Reshaping a minibinder against a Vallitalea ferritin family protein

The target is a ferritin family protein from Vallitalea.

Target sequence: MMNQANVQEILRFAITIEEEGVTFYNKYSELAKGDMKKLLLTLASDEKAHAEVFQQMLDELDTSVDDYLFQEEVDSYFRFYANHVAFNRRKEKLTSIIEVLKVAIETEKITTEFYRGLIPKTSDDKVLAILNRLVDEETKHQHVLEDYLKTVM

Starting minibinder: MSKEEKEKLEKELRLLVAMYESMEKMIMKDIDEGELDPDDPETAEALAALRRAIARLDRKIEEIERELRQ

All structures here are computed, and outcomes reflect predictions rather than measured affinities.

Q: What does Lys8Ile + Met19Lys + Ala46Gln do to the starting binder?

A: Predicted affinity decreases sharply, and no reliable binding arrangement emerges. Originally, Lys8 in the binder's first helix hydrogen-bonds to target Asn3, and Ala46 in its second touches target Phe80. Binder Met19 nestles among the target's Ile10, Phe13, Phe78, Phe114 and Leu118. Burying lysine's charge there is plausibly costly, though this trial cannot separate the replacements.

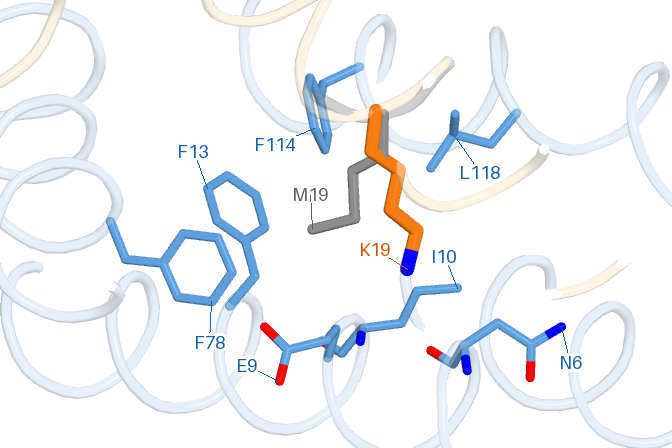
Met19Lys, overlaid on the earlier pose near target Phe13, Phe78 and Phe114, with the old side chain gray, the new orange and target residues blue. Only one of the repeated predictions is pictured each time, with dashes for its possible hydrogen bonds; the description keeps to bonds found in a majority of the models.

Q: How does Glu12Lys, in the first helix, compare with the starting design?

A: It is expected to hurt badly, leaving the binder's placement uncertain. Glu12 lies against target Asn3 and Asn6. Charge reversal may matter, but the glutamate has no salt bridge to lose, so its contacts do not explain the drop.

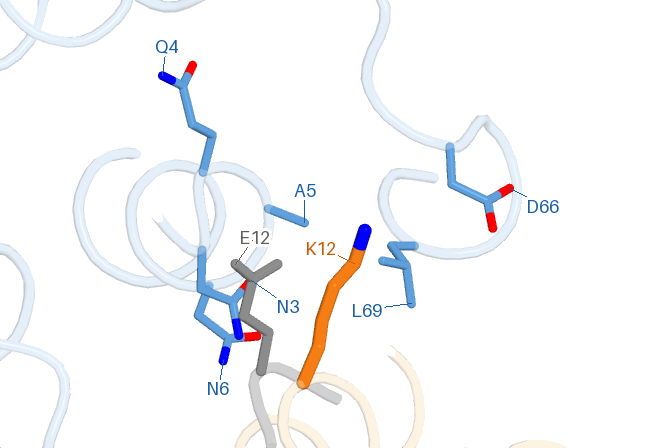
Glu12Lys beside target Asn3 and Asn6.

Q: What happens with Met19Trp?

A: This replacement is predicted to destabilize the complex severely, with no dependable docking. Tryptophan is hydrophobic, like the pocket around binder Met19, but bulky and rigid. Together with the lysine variant, this suggests a site that needs a slender, flexible, nonpolar chain.

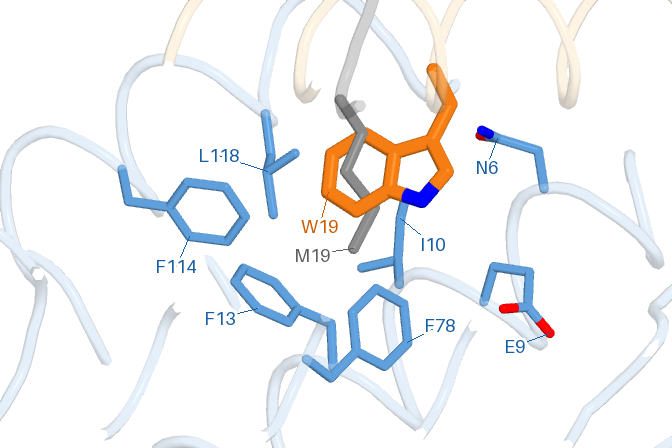
Met19Trp among target Ile10, Phe13, Phe78, Phe114 and Leu118.

Q: What about Ser22Leu + Met26Gln + Ala53Thr?

A: Predicted affinity increases, and this becomes the running best. Binder Ser22 reaches only target Phe114, whereas leucine also covers Gly117 and Leu118. Binder Gln26 keeps methionine's contacts with target Tyr81 and Ile110. On the second helix, Thr53 retains alanine's contact with target Tyr77 and adds a hydrogen bond to it. Broader nonpolar coverage and the new bond could both contribute.

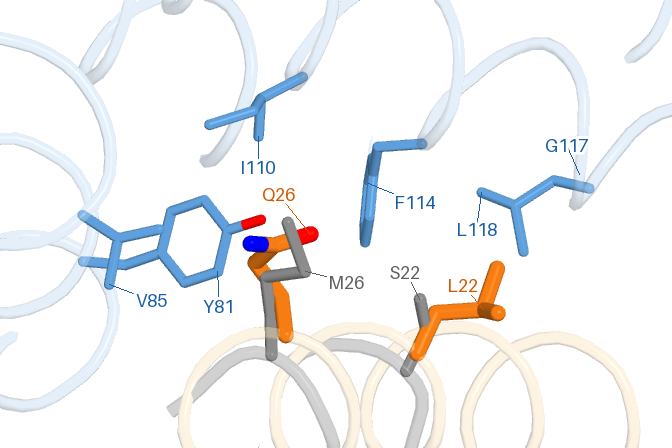
Met26Gln and Ser22Leu facing target Tyr81, Ile110, Phe114 and Leu118.

Q: How does the running best respond to Leu16Met + Tyr20Met + Ile27Tyr?

A: The combination is expected to reduce affinity greatly. Binder position 16 trades target Ala5 and Asn6 for Leu69. Met20, lacking tyrosine's ring and hydroxyl, loses contact with target Phe78 and the hydrogen bond to Glu9. Binder Tyr27 gains target Val85 and a bond to Tyr77's backbone, apparently too little to compensate.

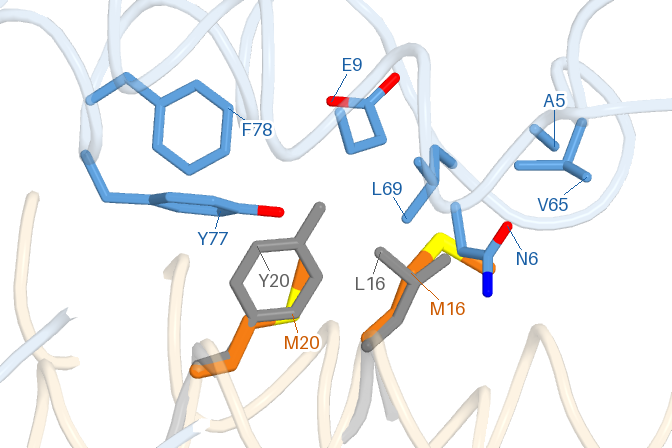
Leu16Met and Tyr20Met near target Ala5, Glu9, Tyr77 and Phe78.

Q: What comes of Glu35Tyr, in the binder's loop?

A: Predicted affinity is essentially unchanged, so the running best stays. A salt bridge to target Arg90 gives way to packing against Arg89. Either the exchange is even or this peripheral site matters little.

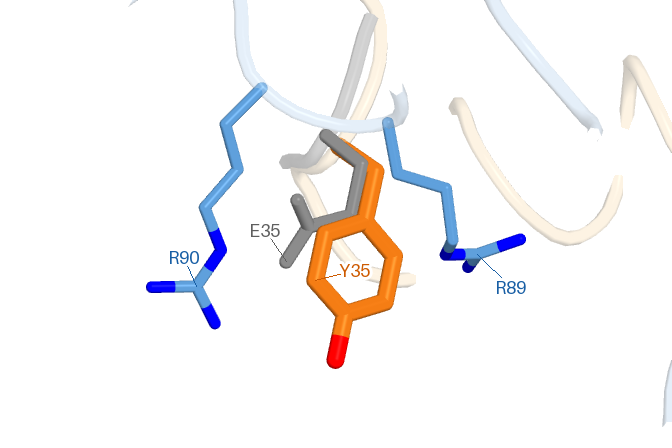
Glu35Tyr beside target Arg89 and Arg90.

Q: What is the effect of Glu12Lys + Thr43Val + Arg52Glu?

A: A large loss of affinity is predicted. Binder position 12 shifts from target Gln4 and Asn6 to Ala5, and Val43 only grazes target Phe80, where threonine rested. Reversing the charge at binder position 52 removes its salt bridge with target Glu73. Glu12Lys was already damaging alone, so the others' cost is unclear.

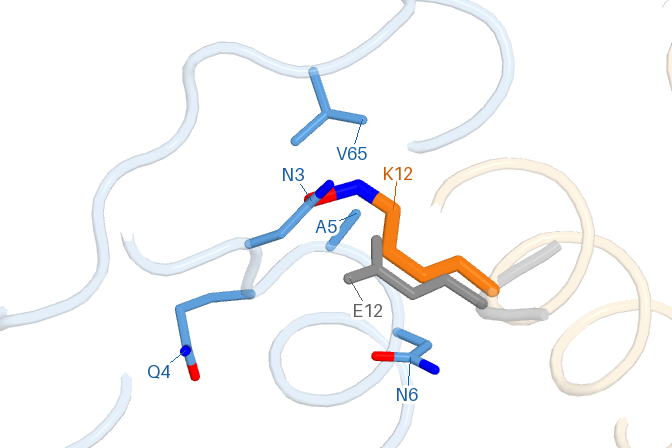
Glu12Lys near target Gln4, Ala5 and Asn6.

Q: How does Lys60Arg, on the second helix, fare?

A: It is expected to make little difference and is not kept. Lysine touches target Tyr68, while arginine touches Leu69 and pairs with Asp66. An exposed salt bridge often gains little over leaving both charges in water, which may apply here.

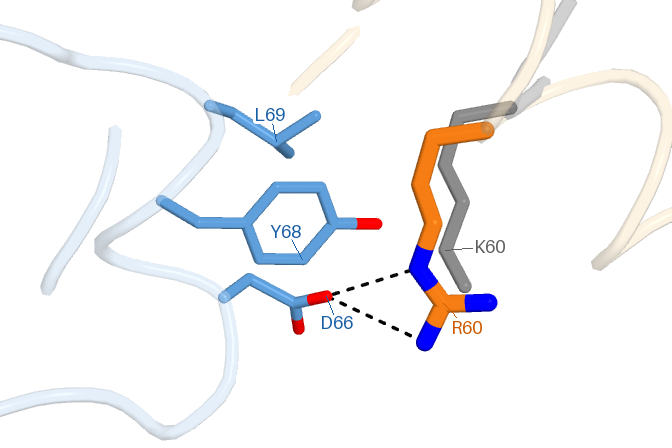
Lys60Arg with target Asp66, Tyr68 and Leu69.

Q: What follows from Leu15Ala + Arg52Ala + Lys60Leu?

A: Predicted affinity falls steeply. Binder Leu15 spans target Asn6, Leu118, Lys121, Thr122 and Val127, but little alanine reaches only Asn6. Binder Ala52 cannot pair with target Glu73, while Leu60 still touches target Tyr68. The emptied hollow and lost salt bridge are both reasonable suspects.

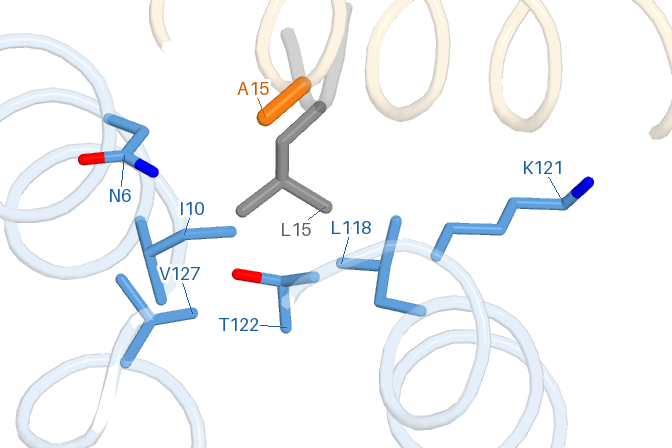
Leu15Ala facing target Asn6, Leu118, Lys121, Thr122 and Val127.

Q: What does Glu12Arg + Leu16Ile + Ala49Val do?

A: It is expected to reduce affinity. Binder Arg12 forms a salt bridge with target Glu9 but leaves Gln4 and Asn6. Binder Ile16 exchanges target Ala5 and Asn6 for Leu69, while Val49 keeps alanine's contact with target Glu73. Binder Leu15 also loses several partners, suggesting that the first helix sits less snugly.

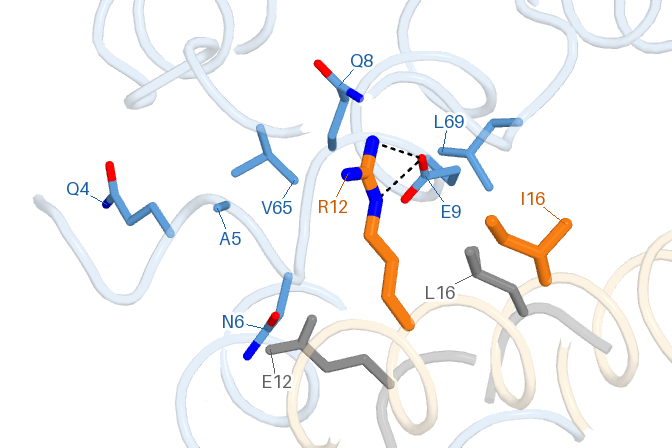
Glu12Arg and Leu16Ile near target Gln4, Ala5, Asn6 and Glu9.

Q: And Leu22Glu by itself?

A: The replacement is predicted to destabilize the complex. Glutamate keeps target Phe114 but gives up Gly117 and Leu118, and binder Met19 loses target Phe13. Both glutamate and the original serine cover less than leucine, so this patch appears to favor a nonpolar partner.

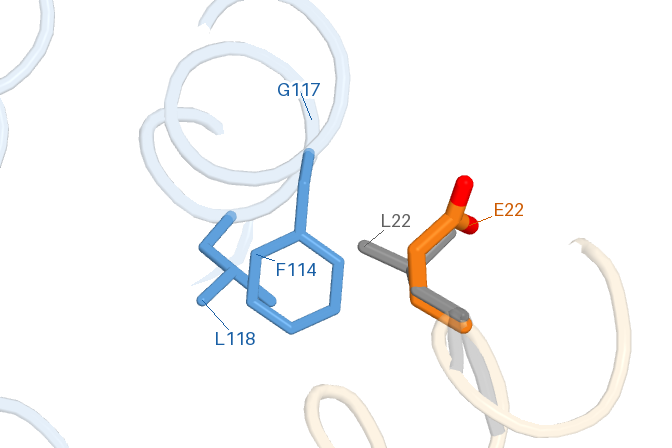
Leu22Glu against target Phe114, Gly117 and Leu118.

Q: How does Met23Val + Ala49Asn + Arg56Met compare?

A: Predicted affinity decreases heavily. Binder Met23 reaches into the target's aromatic cluster of Phe13, Tyr77, Phe78, Tyr81 and Phe114, whereas short, branched valine retains only Tyr81 and Phe114. Binder position 49 moves from target Glu73 to Tyr77, position 56 leaves target Phe70, and binder Arg52's salt bridge disappears. An underfilled cluster is a likely contributor.

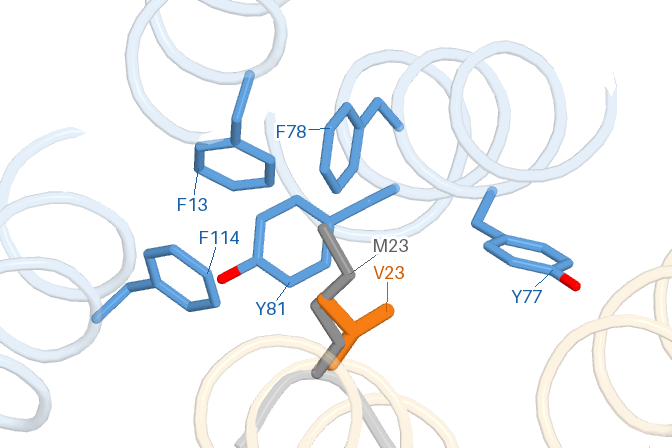
Met23Val among target Phe13, Tyr77, Phe78, Tyr81 and Phe114.

Q: What happens with Glu12Val + Leu15Phe + Tyr20Arg?

A: The set is expected to hurt greatly, and no trustworthy complex emerges. Valine removes the polar group near target Gln4 and Asn6, phenylalanine adds bulk beside Leu118, and arginine replaces a ring lying against Tyr77 and Phe78 with a charge. Blame cannot be assigned from this trial.

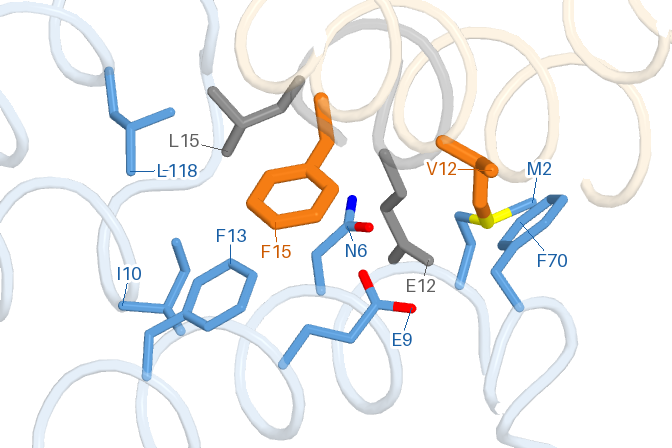
Leu15Phe and Glu12Val near target Asn6, Ile10 and Leu118.

Q: What about Glu12Tyr + Glu35His + Ala46Ser?

A: A major decrease in affinity is predicted. Binder Tyr12 trades target Gln4 for Ala5, while neighboring Leu16 loses target Ala5 and Asn6. Binder His35 drops the bridge to target Arg90, and Ser46 stays against target Phe80. Losing that bridge was tolerated before, so crowding at position 12 is a more plausible cause, though unproven.

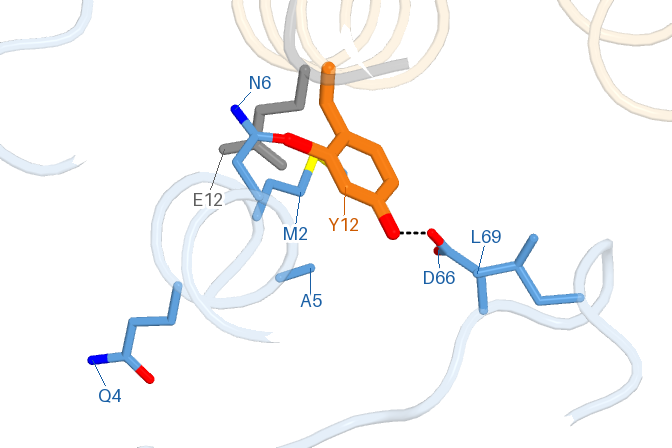
Glu12Tyr beside target Gln4, Ala5 and Asn6.

Q: What does Leu15Phe do alone?

A: It is expected to enhance affinity and joins the running best. Phenylalanine touches the same target residues as leucine, including Leu118, Lys121, Thr122 and Val127, so its larger ring presumably fills the hollow better. Binder Gln26 also gains a hydrogen bond to target Tyr81. The earlier loss involving Leu15Phe therefore probably came from its companion replacements.

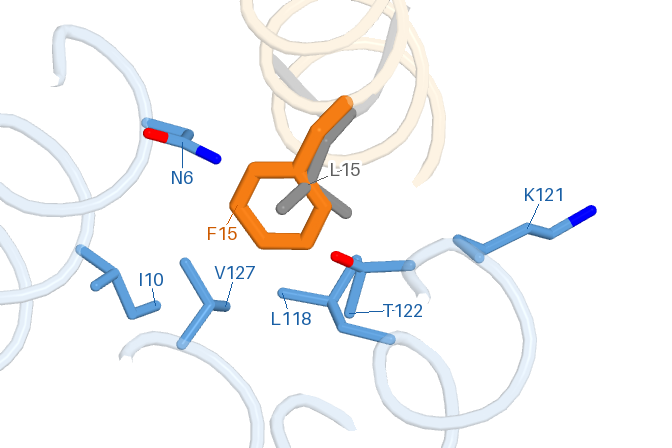
Leu15Phe facing target Asn6, Leu118, Lys121, Thr122 and Val127.

Q: How does the running best take Tyr20Arg + Gln26Arg + Thr53Ser?

A: This is predicted to destabilize the complex severely, leaving its geometry unresolved. The replaced binder residues hydrogen-bond to target Glu9, Tyr81 and Tyr77, respectively, and all lie against aromatic rings. Every variant lacking binder Tyr20 has fared poorly, hinting that it matters, though always alongside other changes.

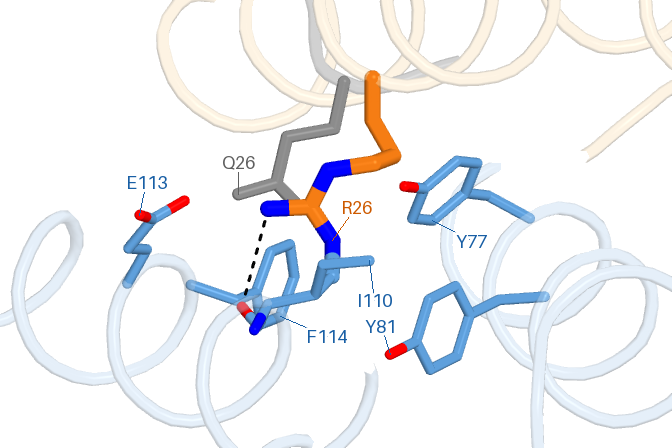
Gln26Arg near target Tyr81, Ile110, Glu113 and Phe114.

Q: What comes of Glu12Lys + Ala18Arg + Leu57Phe?

A: Predicted affinity drops a long way. Binder Lys12 pairs with target Glu9 but loses Gln4 and glutamate's hydrogen bond to the Ala5 backbone. Binder Arg18 adds target Leu118 while placing a positive side chain beside Lys121, and position 57 moves from target Leu69 to Tyr68. Glu12Lys could account for much of this, given its solo result.

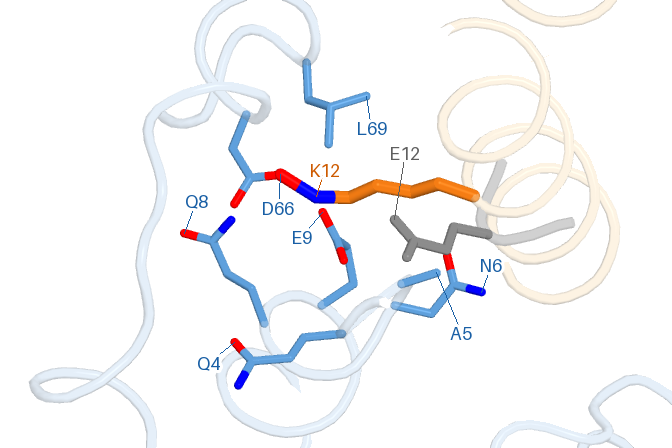
Glu12Lys near target Gln4, Ala5, Asn6 and Glu9.

Q: What does Lys60Arg do with Phe15 in place?

A: Predicted affinity holds about level, and the replacement is not kept. Lysine here has no lasting partner, while arginine reaches target Leu69. Binder Gln26 meanwhile loses its bond to target Tyr81. Position 60 seems marginal to the interface.

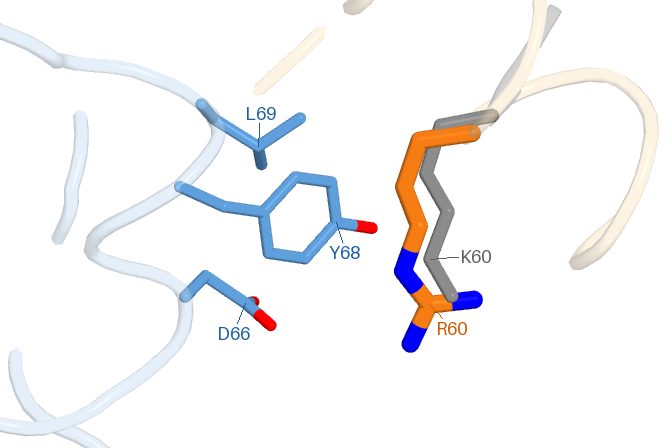
Lys60Arg near target Asp66, Tyr68 and Leu69.

Q: How does Leu16Tyr + Gln26Arg + Glu42Asp fare?

A: It is expected to hurt. Binder Tyr16 gains hydrogen bonds to target Asp66 and the Ala5 backbone, but binder Glu12 loses its own bond to that backbone. Binder Arg26 swaps the hydrogen bond to target Tyr81 for a salt bridge with Glu113, close to the like-charged Arg89. The shorter binder Asp42 no longer reaches target His84. These losses apparently outweigh the new bonds.

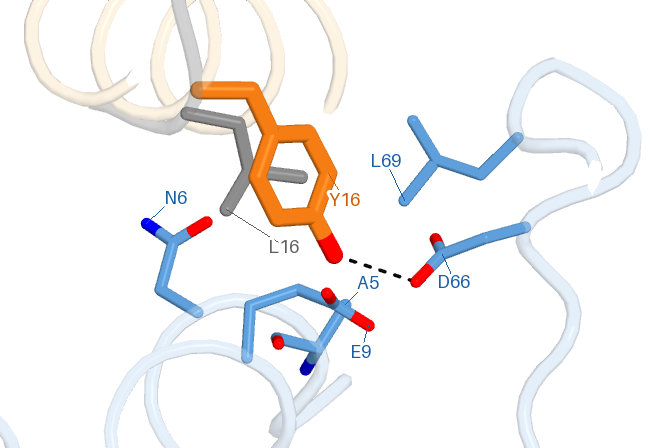
Leu16Tyr with target Ala5, Glu9, Asp66 and Leu69.

The best design overall carries Leu15Phe + Ser22Leu + Met26Gln + Ala53Thr, with a confidently modelled interface and higher predicted affinity than the start.

Final sequence: MSKEEKEKLEKELRFLVAMYELMEKQIMKDIDEGELDPDDPETAEALAALRRTIARLDRKIEEIERELRQ

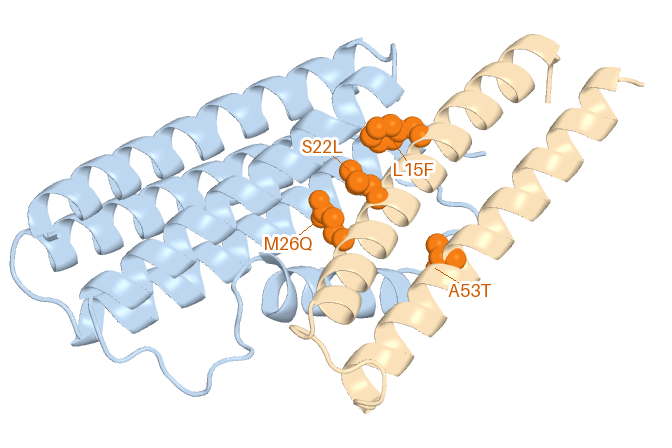
The final complex, with the target pale blue, the binder pale orange and side chains that differ from the start as orange spheres.

The predictions favor a closely fitted nonpolar face on the binder's first helix: phenylalanine at 15 by target Leu118 and Val127, leucine at 22 over Phe114 and Gly117, and flexible methionines at 19 and 23 within the aromatic cluster. Around that face, they favor keeping binder Glu12 and Leu16 against the target's N-terminal stretch.

With weaker support, from combined replacements only, they also favor binder Tyr20 bonded to target Glu9, Gln26 to Tyr81, Glu42 to His84, Thr53 to Tyr77 and Arg52 to Glu73. Binder positions 35 and 60 look more forgiving. The changes to avoid are charge or excess bulk at 19, negative charge at 22, positive charge at 12, and probably shorter side chains at 15 and 23. A new salt bridge is not enough to raise predicted affinity in any of these trials.